# Mutating a nanobody against a bacterial transcriptional regulator

The starting design is a 125-residue nanobody whose three CDR loops rest against its target, a bacterial transcriptional regulator. Every structure and binding outcome here is computed, not measured.

Target sequence: MVLTFPIPYSRSSMTTQFVTLEINLQESPAQLLQAIETGLRLSGEPLRWAITDVDLSRQKAIVEAIVIS

Starting design: QVQLQESGGGLVQAGGSLRLSCAASGGTRSILVMGWFRQAPGKEREFVAASDALFGSTYYADSVRGRFTISRDNAKNTVYLEMNSLKPEDTAVYYCAAILTIRSLGLGEEQYDFWGQGTQVTVSS

A model of the two together, with the target as the first chain:
């Protein structure tokens, strides 16, 4: 039998979550970026995000992201 | 799987006009950006024009501004390039390209996910 000792796992201070947000379309790229980042920070610090769709009838960008909280 | 189909290329005399079309099919997601690139023999592929669904904006390379017009029919997932006042240096293979996923707003034409097979435009003097 091979014995393995538990090593303290320093990642216990981080939690990753997958989130999907609908962000109102904005008049400029800078405003849209700010709206995306503001919305994502309600869930945690954004690690990665992408705009994966747009709903023109509702004027929403669909954002998928991974956040760290 | 999105497929892009170009049409409208051909031979035209300098000063003439052509209209290119690119229809997208095979996907269910909105195409966020549709645009055109071109590659002349011995040169790198270069950006020509694009239209986005996010801001309703159009973008042009300096070399074509004022002569080319991009337009888009979102219901048909089709983009058009009206090319006027054509010059011999516009001779190239024209490629349609599409972005379905935007990973950064810092920009970059390298973000295009899908490409058409290209259509030849030849402008004779």
């Amino acid at each position: 039998m091979v014995l393995t000792f538990p090593i303290p796992y320093s990642r216990s201070s981080m939690t990753t979550q997958f989130v999907t947000l609908e962000i109102n379309l904005q008049e400029s790229p800078a405003q849209l970026l700010q709206a995306i980042e503001t919305g994502l920070r309600l869930s945690g610090e954004p690690l990665r995000w992408a705009i994966t769709d747009v709903d023109l009838s509702r004027q929403k960008a669909i954002v998928e992201a991974i956040v760290i909280s | 799987q999105v497929q892009l189909q170009e049409s409208g290329g051909g031979l035209v005399q300098a000063g003439g006009s052509l209209r290119l079309s690119c229809a997208a099919s095979g996907g269910t997601r909105s195409i966020l950006v549709m645009g055109w690139f071109r590659q002349a023999p011995g040169k790198e592929r270069e950006f020509v024009a694009a239209s986005d669904a996010l801001f309703g904006s159009t973008y042009y390379a300096d070399s074509v501004r004022g002569r080319f017009t991009i337009s888009r029919d979102n219901a048909k997932n089709t983009v058009y390039l009206e090319m006027n006042s054509l010059k011999p240096e516009d001779t190239a293979v024209y490629y349609c390209a599409a972005i379905l996923t935007i990973r950064s707003l810092g920009l970059g034409e390298e973000q295009y996910d899908f490409w058409g097979q290209g259509t030849q435009v030849t402008v004779s003097s």

Numbering is sequential along each chain, with no antibody scheme. CDR1 lies along the target strand I51 to V54. CDR2 reaches target V54, the Q26 to S28 loop and the helix carrying P29, while CDR3 meets target I51 and P29. Each variant mutates the parent sequence, the best nanobody so far.

## F55→H

Q: Binder F55 rests against target Q26, E27, S28, P29 and L32. What does histidine do here?

A: Predicted binding is reduced, and no reliable pose emerges. The patch may prefer a larger, less polar ring.

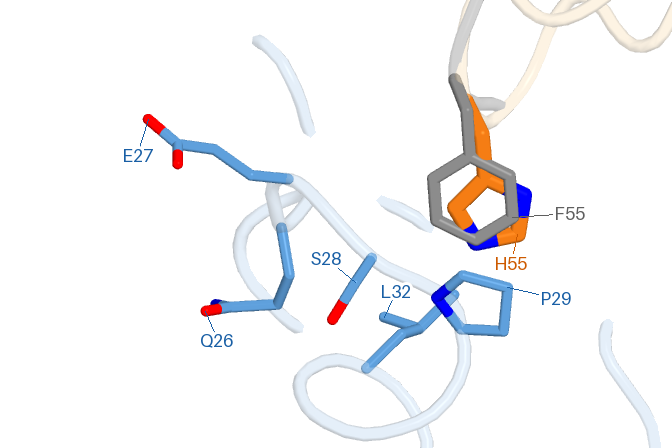
F55→H overlaid on the parent pose by target Q26 to P29 and L32, with the old side chain gray, the new orange and target residues blue. Here and below, any dashes link polar atoms that lie close in one sampled model; the text follows the consensus of the predictions, so the two can differ.

## I102→P/L105→I

Q: Binder I102 packs against target I51 and pairs with its backbone, while binder L105 touches target P29. How do proline and isoleucine fare?

A: Predicted affinity is far lower, and the pose is uncertain. Proline lacks a backbone NH and may break the pairing, though neither mutation is tested alone.

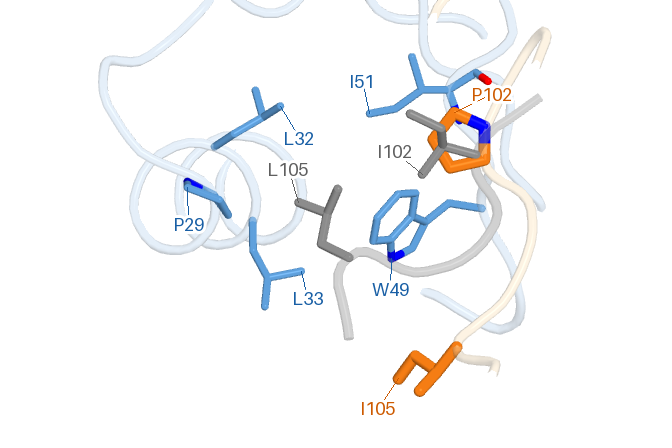
I102→P/L105→I overlaid on the parent pose near target P29, W49 and I51.

## R103→T/L105→F

Q: In CDR3, R103 grazes target W49 and A50, and L105 touches target P29. What follows from threonine and phenylalanine?

A: Predicted binding is greatly improved, and this becomes the parent sequence. T103 stays peripheral, while F105 reaches target P29, L32, L33 and I51. The ring plausibly fills a hydrophobic patch between helix and strand, though either mutation could contribute.

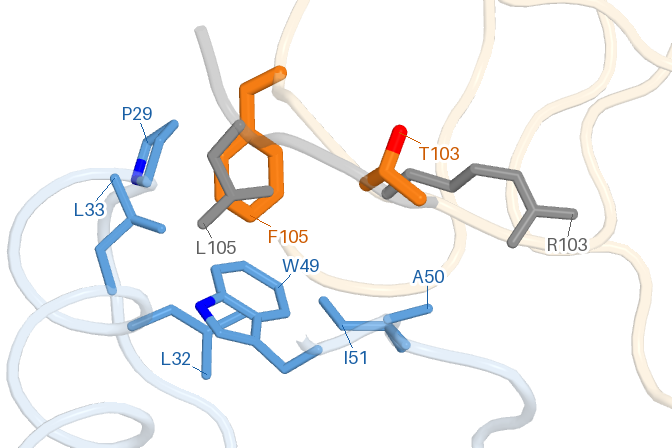
R103→T/L105→F with target P29, L32, L33 and W49 to I51.

## L100→V

Q: Binder L100 only brushes target I51 and T52. What does the shorter valine do?

A: Predicted binding is essentially unchanged, so the parent sequence stays. Valine grazes the same residues, suggesting that little rests on this contact.

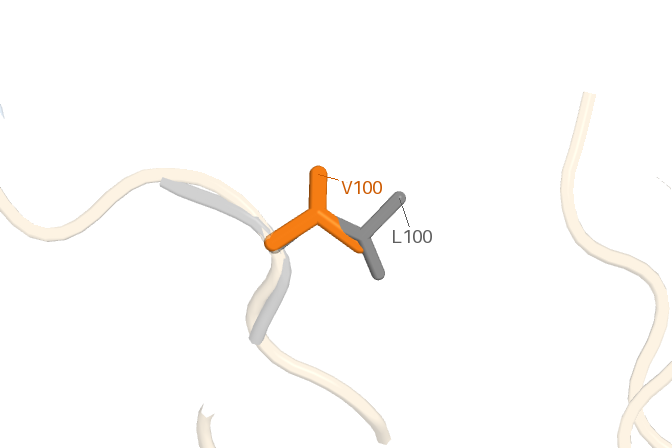
L100→V, with no target residue close enough to draw.

## R29→S/S57→R

Q: Binder R29 hydrogen-bonds to the target's T52 backbone and leans on its D53, while binder S57 has no stable contact. What if they trade side chains?

A: The swap is predicted to diminish binding sharply. S29 merely skims target D53. R57 bonds to the backbone of target E27, but binder F55 stops packing there. The new bond apparently cannot repay these losses.

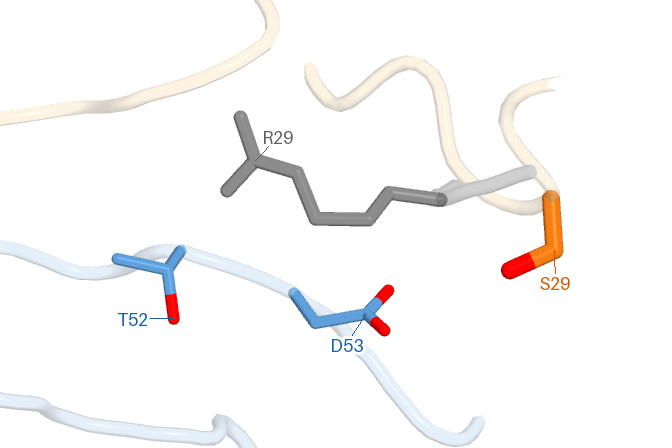
R29→S with target T52 and D53.

## R29→Y/I102→L

Q: Binder R29 and I102 bond to the backbone of target T52 and I51, respectively, and both pack against that strand. How do tyrosine and leucine compare?

A: Predicted affinity is much lower. Y29 touches target D53 but lacks the bond, while L102 keeps its bond but loses the packing. Either loss may outweigh new contacts from binder S30 to target V54 and binder T101 to target T52.

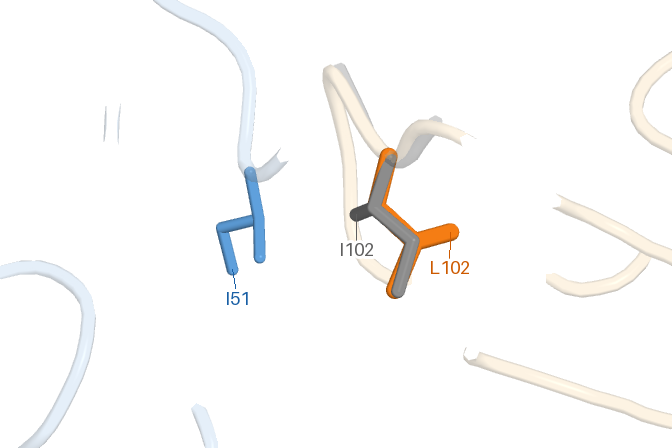
I102→L with target I51.

## S30→T

Q: Binder S30 hydrogen-bonds to target D53 and the backbone of target V54. What does an added methyl group do?

A: Predicted binding is about the same, and serine stays. T30 retains its backbone bond to D53 and packs against V54, perhaps offsetting the lost side-chain bonds.

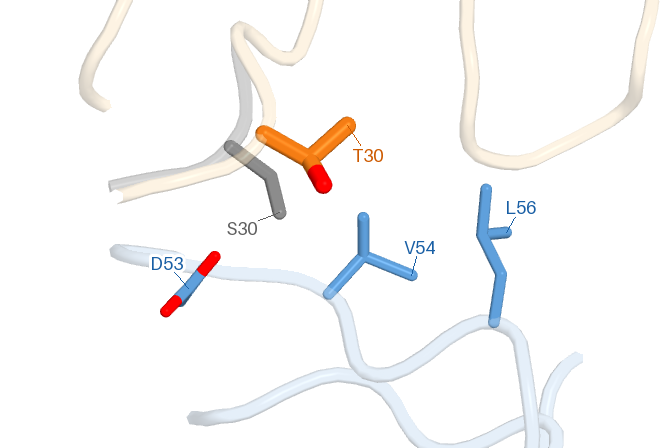
S30→T with target D53, V54 and L56.

## F105→H

Q: Binder F105 sits against target P29, L32, L33 and I51. How does histidine fare?

A: Predicted binding is strongly reduced, with no dependable pose. A polar ring probably suits this oily patch poorly.

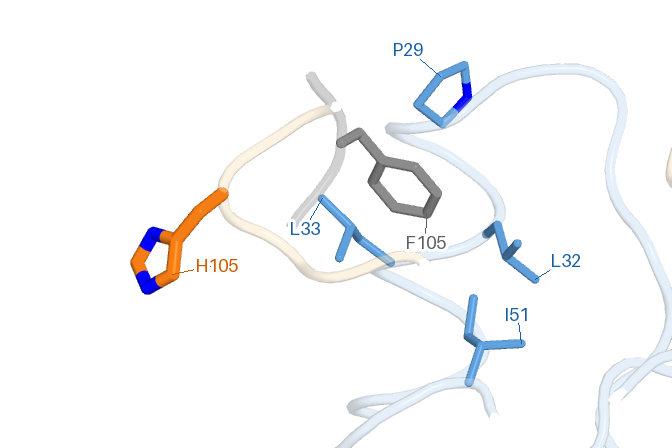
F105→H overlaid on the parent pose by target P29, L32, L33 and I51.

## L54→H

Q: In CDR2, L54 nestles against target I51 and V54. What happens with histidine?

A: Predicted affinity is far lower, and the nanobody cannot be placed reliably. Burying polar nitrogens against these aliphatic side chains is probably costly.

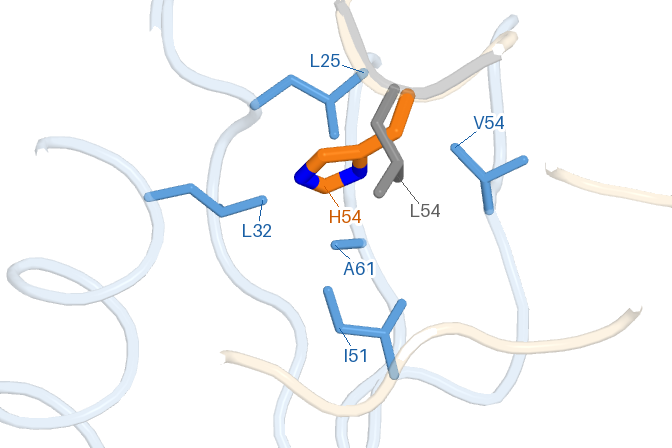
L54→H overlaid on the parent pose near target L25, I51 and V54.

## R29→M

Q: Binder R29 bonds to the target's T52 backbone and lies against its D53. What does the long, uncharged methionine do?

A: It is predicted to diminish binding. Binder M29 and T101 both pack against target T52, but the hydrogen bond is gone, suggesting that this packing cannot replace arginine's polar contact.

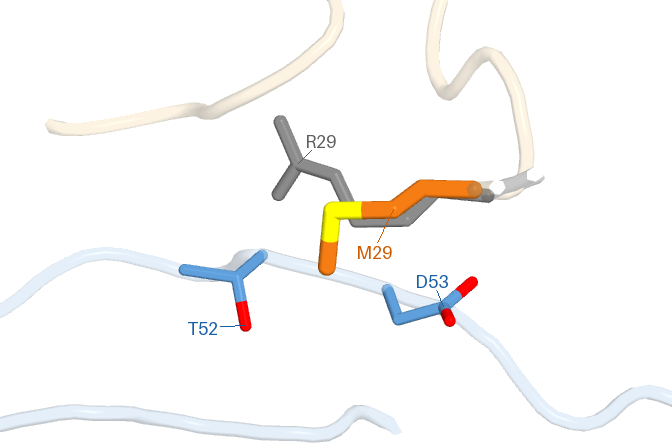
R29→M with target T52 and D53.

## L54→Y/F55→Y

Q: Binder L54 touches target I51 and V54, and binder F55 covers the target's loop and helix. What if both become tyrosine?

A: Predicted binding is greatly reduced, leaving no trustworthy pose. Added bulk or buried hydroxyl groups could be responsible.

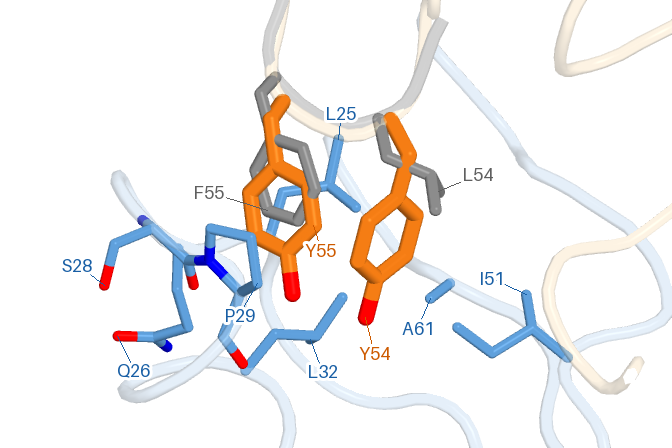
L54→Y/F55→Y overlaid on the parent pose near target L25, P29, L32 and I51.

## F105→I

Q: Binder F105 bridges target I51 and the helix residues P29, L32 and L33. How does isoleucine compare?

A: Predicted affinity is much lower. I105 holds no stable contact, so hydrophobicity alone seems insufficient, and shape probably matters too.

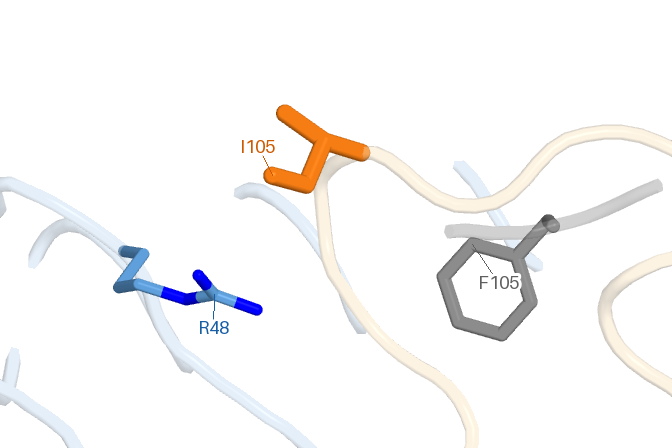
F105→I near target R48, with the parent overlaid on the variant's pose.

## L54→Y

Q: Binder L54 lies against target I51 and V54. What does tyrosine do on its own?

A: It is predicted to diminish binding severely, and the pose is unresolved. This mutation could alone account for the double tyrosine result. As with histidine, a polar ring seems to fit poorly.

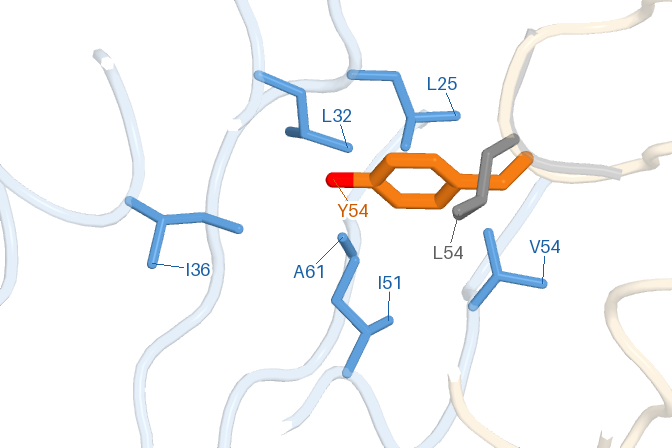
L54→Y overlaid on the parent pose near target L32, I36, I51 and V54.

## S30→Y/L32→K

Q: Binder S30 bonds to target D53 and V54, and binder L32 packs against both and target I51. What do tyrosine and lysine bring?

A: Predicted binding is sharply reduced, with no clear placement. Tyrosine may crowd the strand, or lysine may bury a charge.

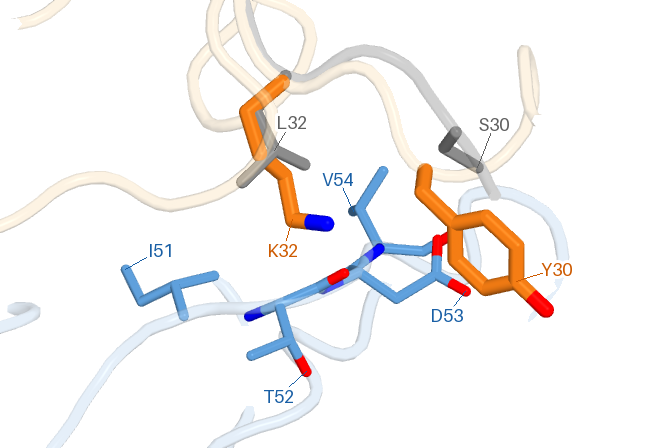
S30→Y/L32→K overlaid on the parent pose along target I51 to V54.

## G56→R/Y112→F

Q: Neither binder G56 nor Y112 touches the target consistently. What happens with arginine and phenylalanine?

A: Predicted affinity is higher, and both join the parent sequence. R56 only grazes target Q59 and F112 has no stable contact, so the contacts do not explain the gain.

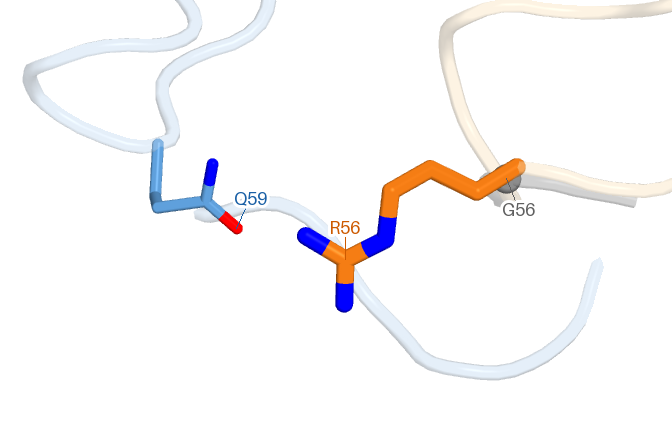
G56→R with target Q59.

## A53→I

Q: In CDR2, A53 lightly brushes target V54 and L56. How does isoleucine fare?

A: It is predicted to boost binding and is carried forward. I53 now packs against target V54, probably filling space that alanine leaves empty.

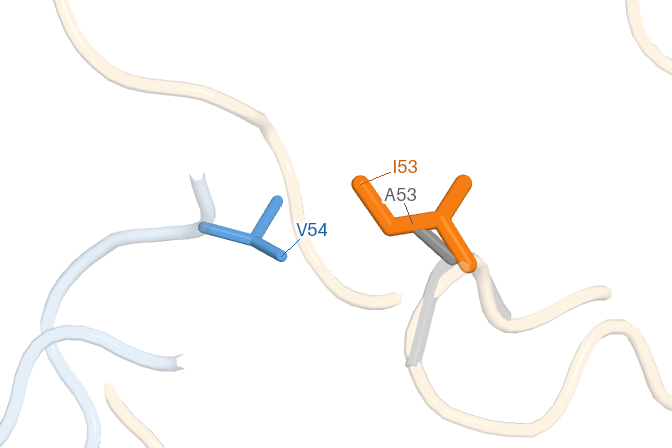
A53→I with target V54.

## I53→R/F55→W

Q: Binder I53 touches target V54, and binder F55 covers target Q26 to P29 and L32. What do larger side chains do?

A: Predicted binding is greatly reduced. R53 forms a salt bridge with target D53 and bonds to the target's V54 backbone. W55 bonds to the target's Q26 backbone but packs less widely. Although packing grows elsewhere, binder R29 and S30 lose contacts with the strand, so a disturbed CDR1 may outweigh the gains.

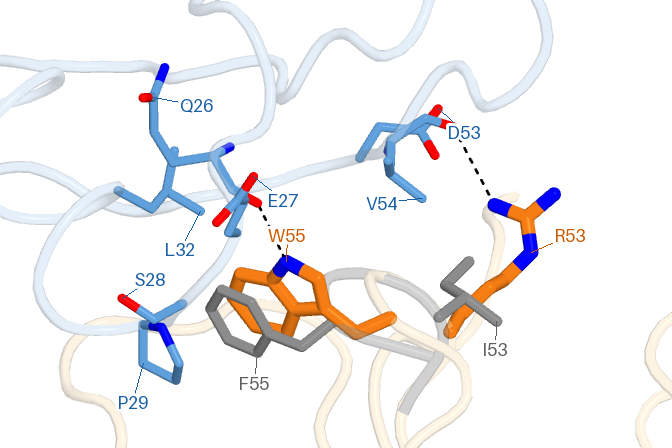
I53→R/F55→W with target Q26 to P29, L32, D53 and V54.

## F55→I/F105→N

Q: Binder F55 spans target Q26 to P29 and L32, while binder F105 now meets target P29, L32 and I51. What if both rings go?

A: Predicted affinity is lower. I55 loses target Q26 and L32, N105 has no stable contact, and binder I102 stops packing against target I51. Binder S104 gains bonds to the target's W49 backbone and binder L54 reaches target L32, perhaps compensating in part.

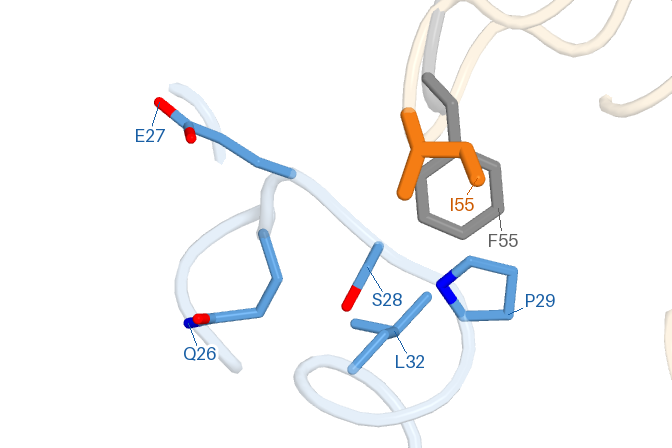
F55→I with target Q26 to P29 and L32.

## T103→Q/F105→G

Q: Binder T103 skims target W49 and A50, and binder F105 rests on target P29, L32 and I51. How do glutamine and glycine compare?

A: Predicted binding is roughly unchanged, and the parent sequence stays. Q103 remains peripheral and G105 has no stable contact. However, binder S104 pairs with the target's W49 backbone, binder I53 reaches target L56, and binder R29 trades its bond to target T52 for a salt bridge with target E64. Flexible glycine may permit a compensating arrangement, though glutamine could contribute.

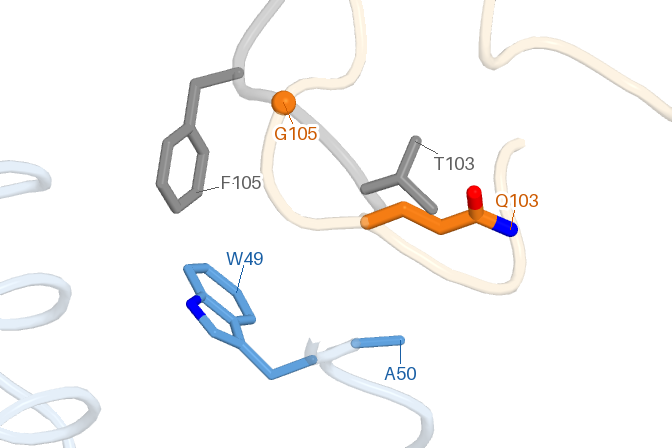
T103→Q/F105→G near target W49 and A50, with the parent overlaid on the variant's pose.

## The resulting design

The best design carries A53→I/G56→R/R103→T/L105→F/Y112→F. Its predicted affinity is far higher than the starting design's, and its interface is confidently modelled.

Final sequence: QVQLQESGGGLVQAGGSLRLSCAASGGTRSILVMGWFRQAPGKEREFVAASDILFRSTYYADSVRGRFTISRDNAKNTVYLEMNSLKPEDTAVYYCAAILTITSFGLGEEQFDFWGQGTQVTVSS

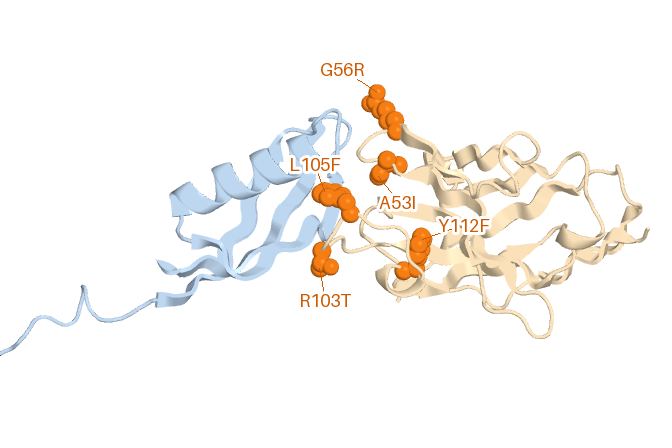
The final complex, with the target pale blue, the binder pale orange and mutated side chains as orange spheres.

## What this target wants

Along the target's I51 to V54 strand, the predictions favor hydrogen bonds flanked by aliphatic packing. On the binder, that means arginine at 29, serine or threonine at 30, isoleucine at 53 and leucine at 54. Binder L32 and I102 also line the strand, though neither is mutated alone.

Against the target's loop and helix, the predictions favor phenylalanine at binder positions 55 and 105, although G105 with Q103 does about as well through other contacts. They also favor binder R56 and F112 together, for unclear reasons.

They argue against polar rings at binder position 54, histidine at 55 or 105, isoleucine at 105, and new polar contacts that cost CDR1 its hold on the strand.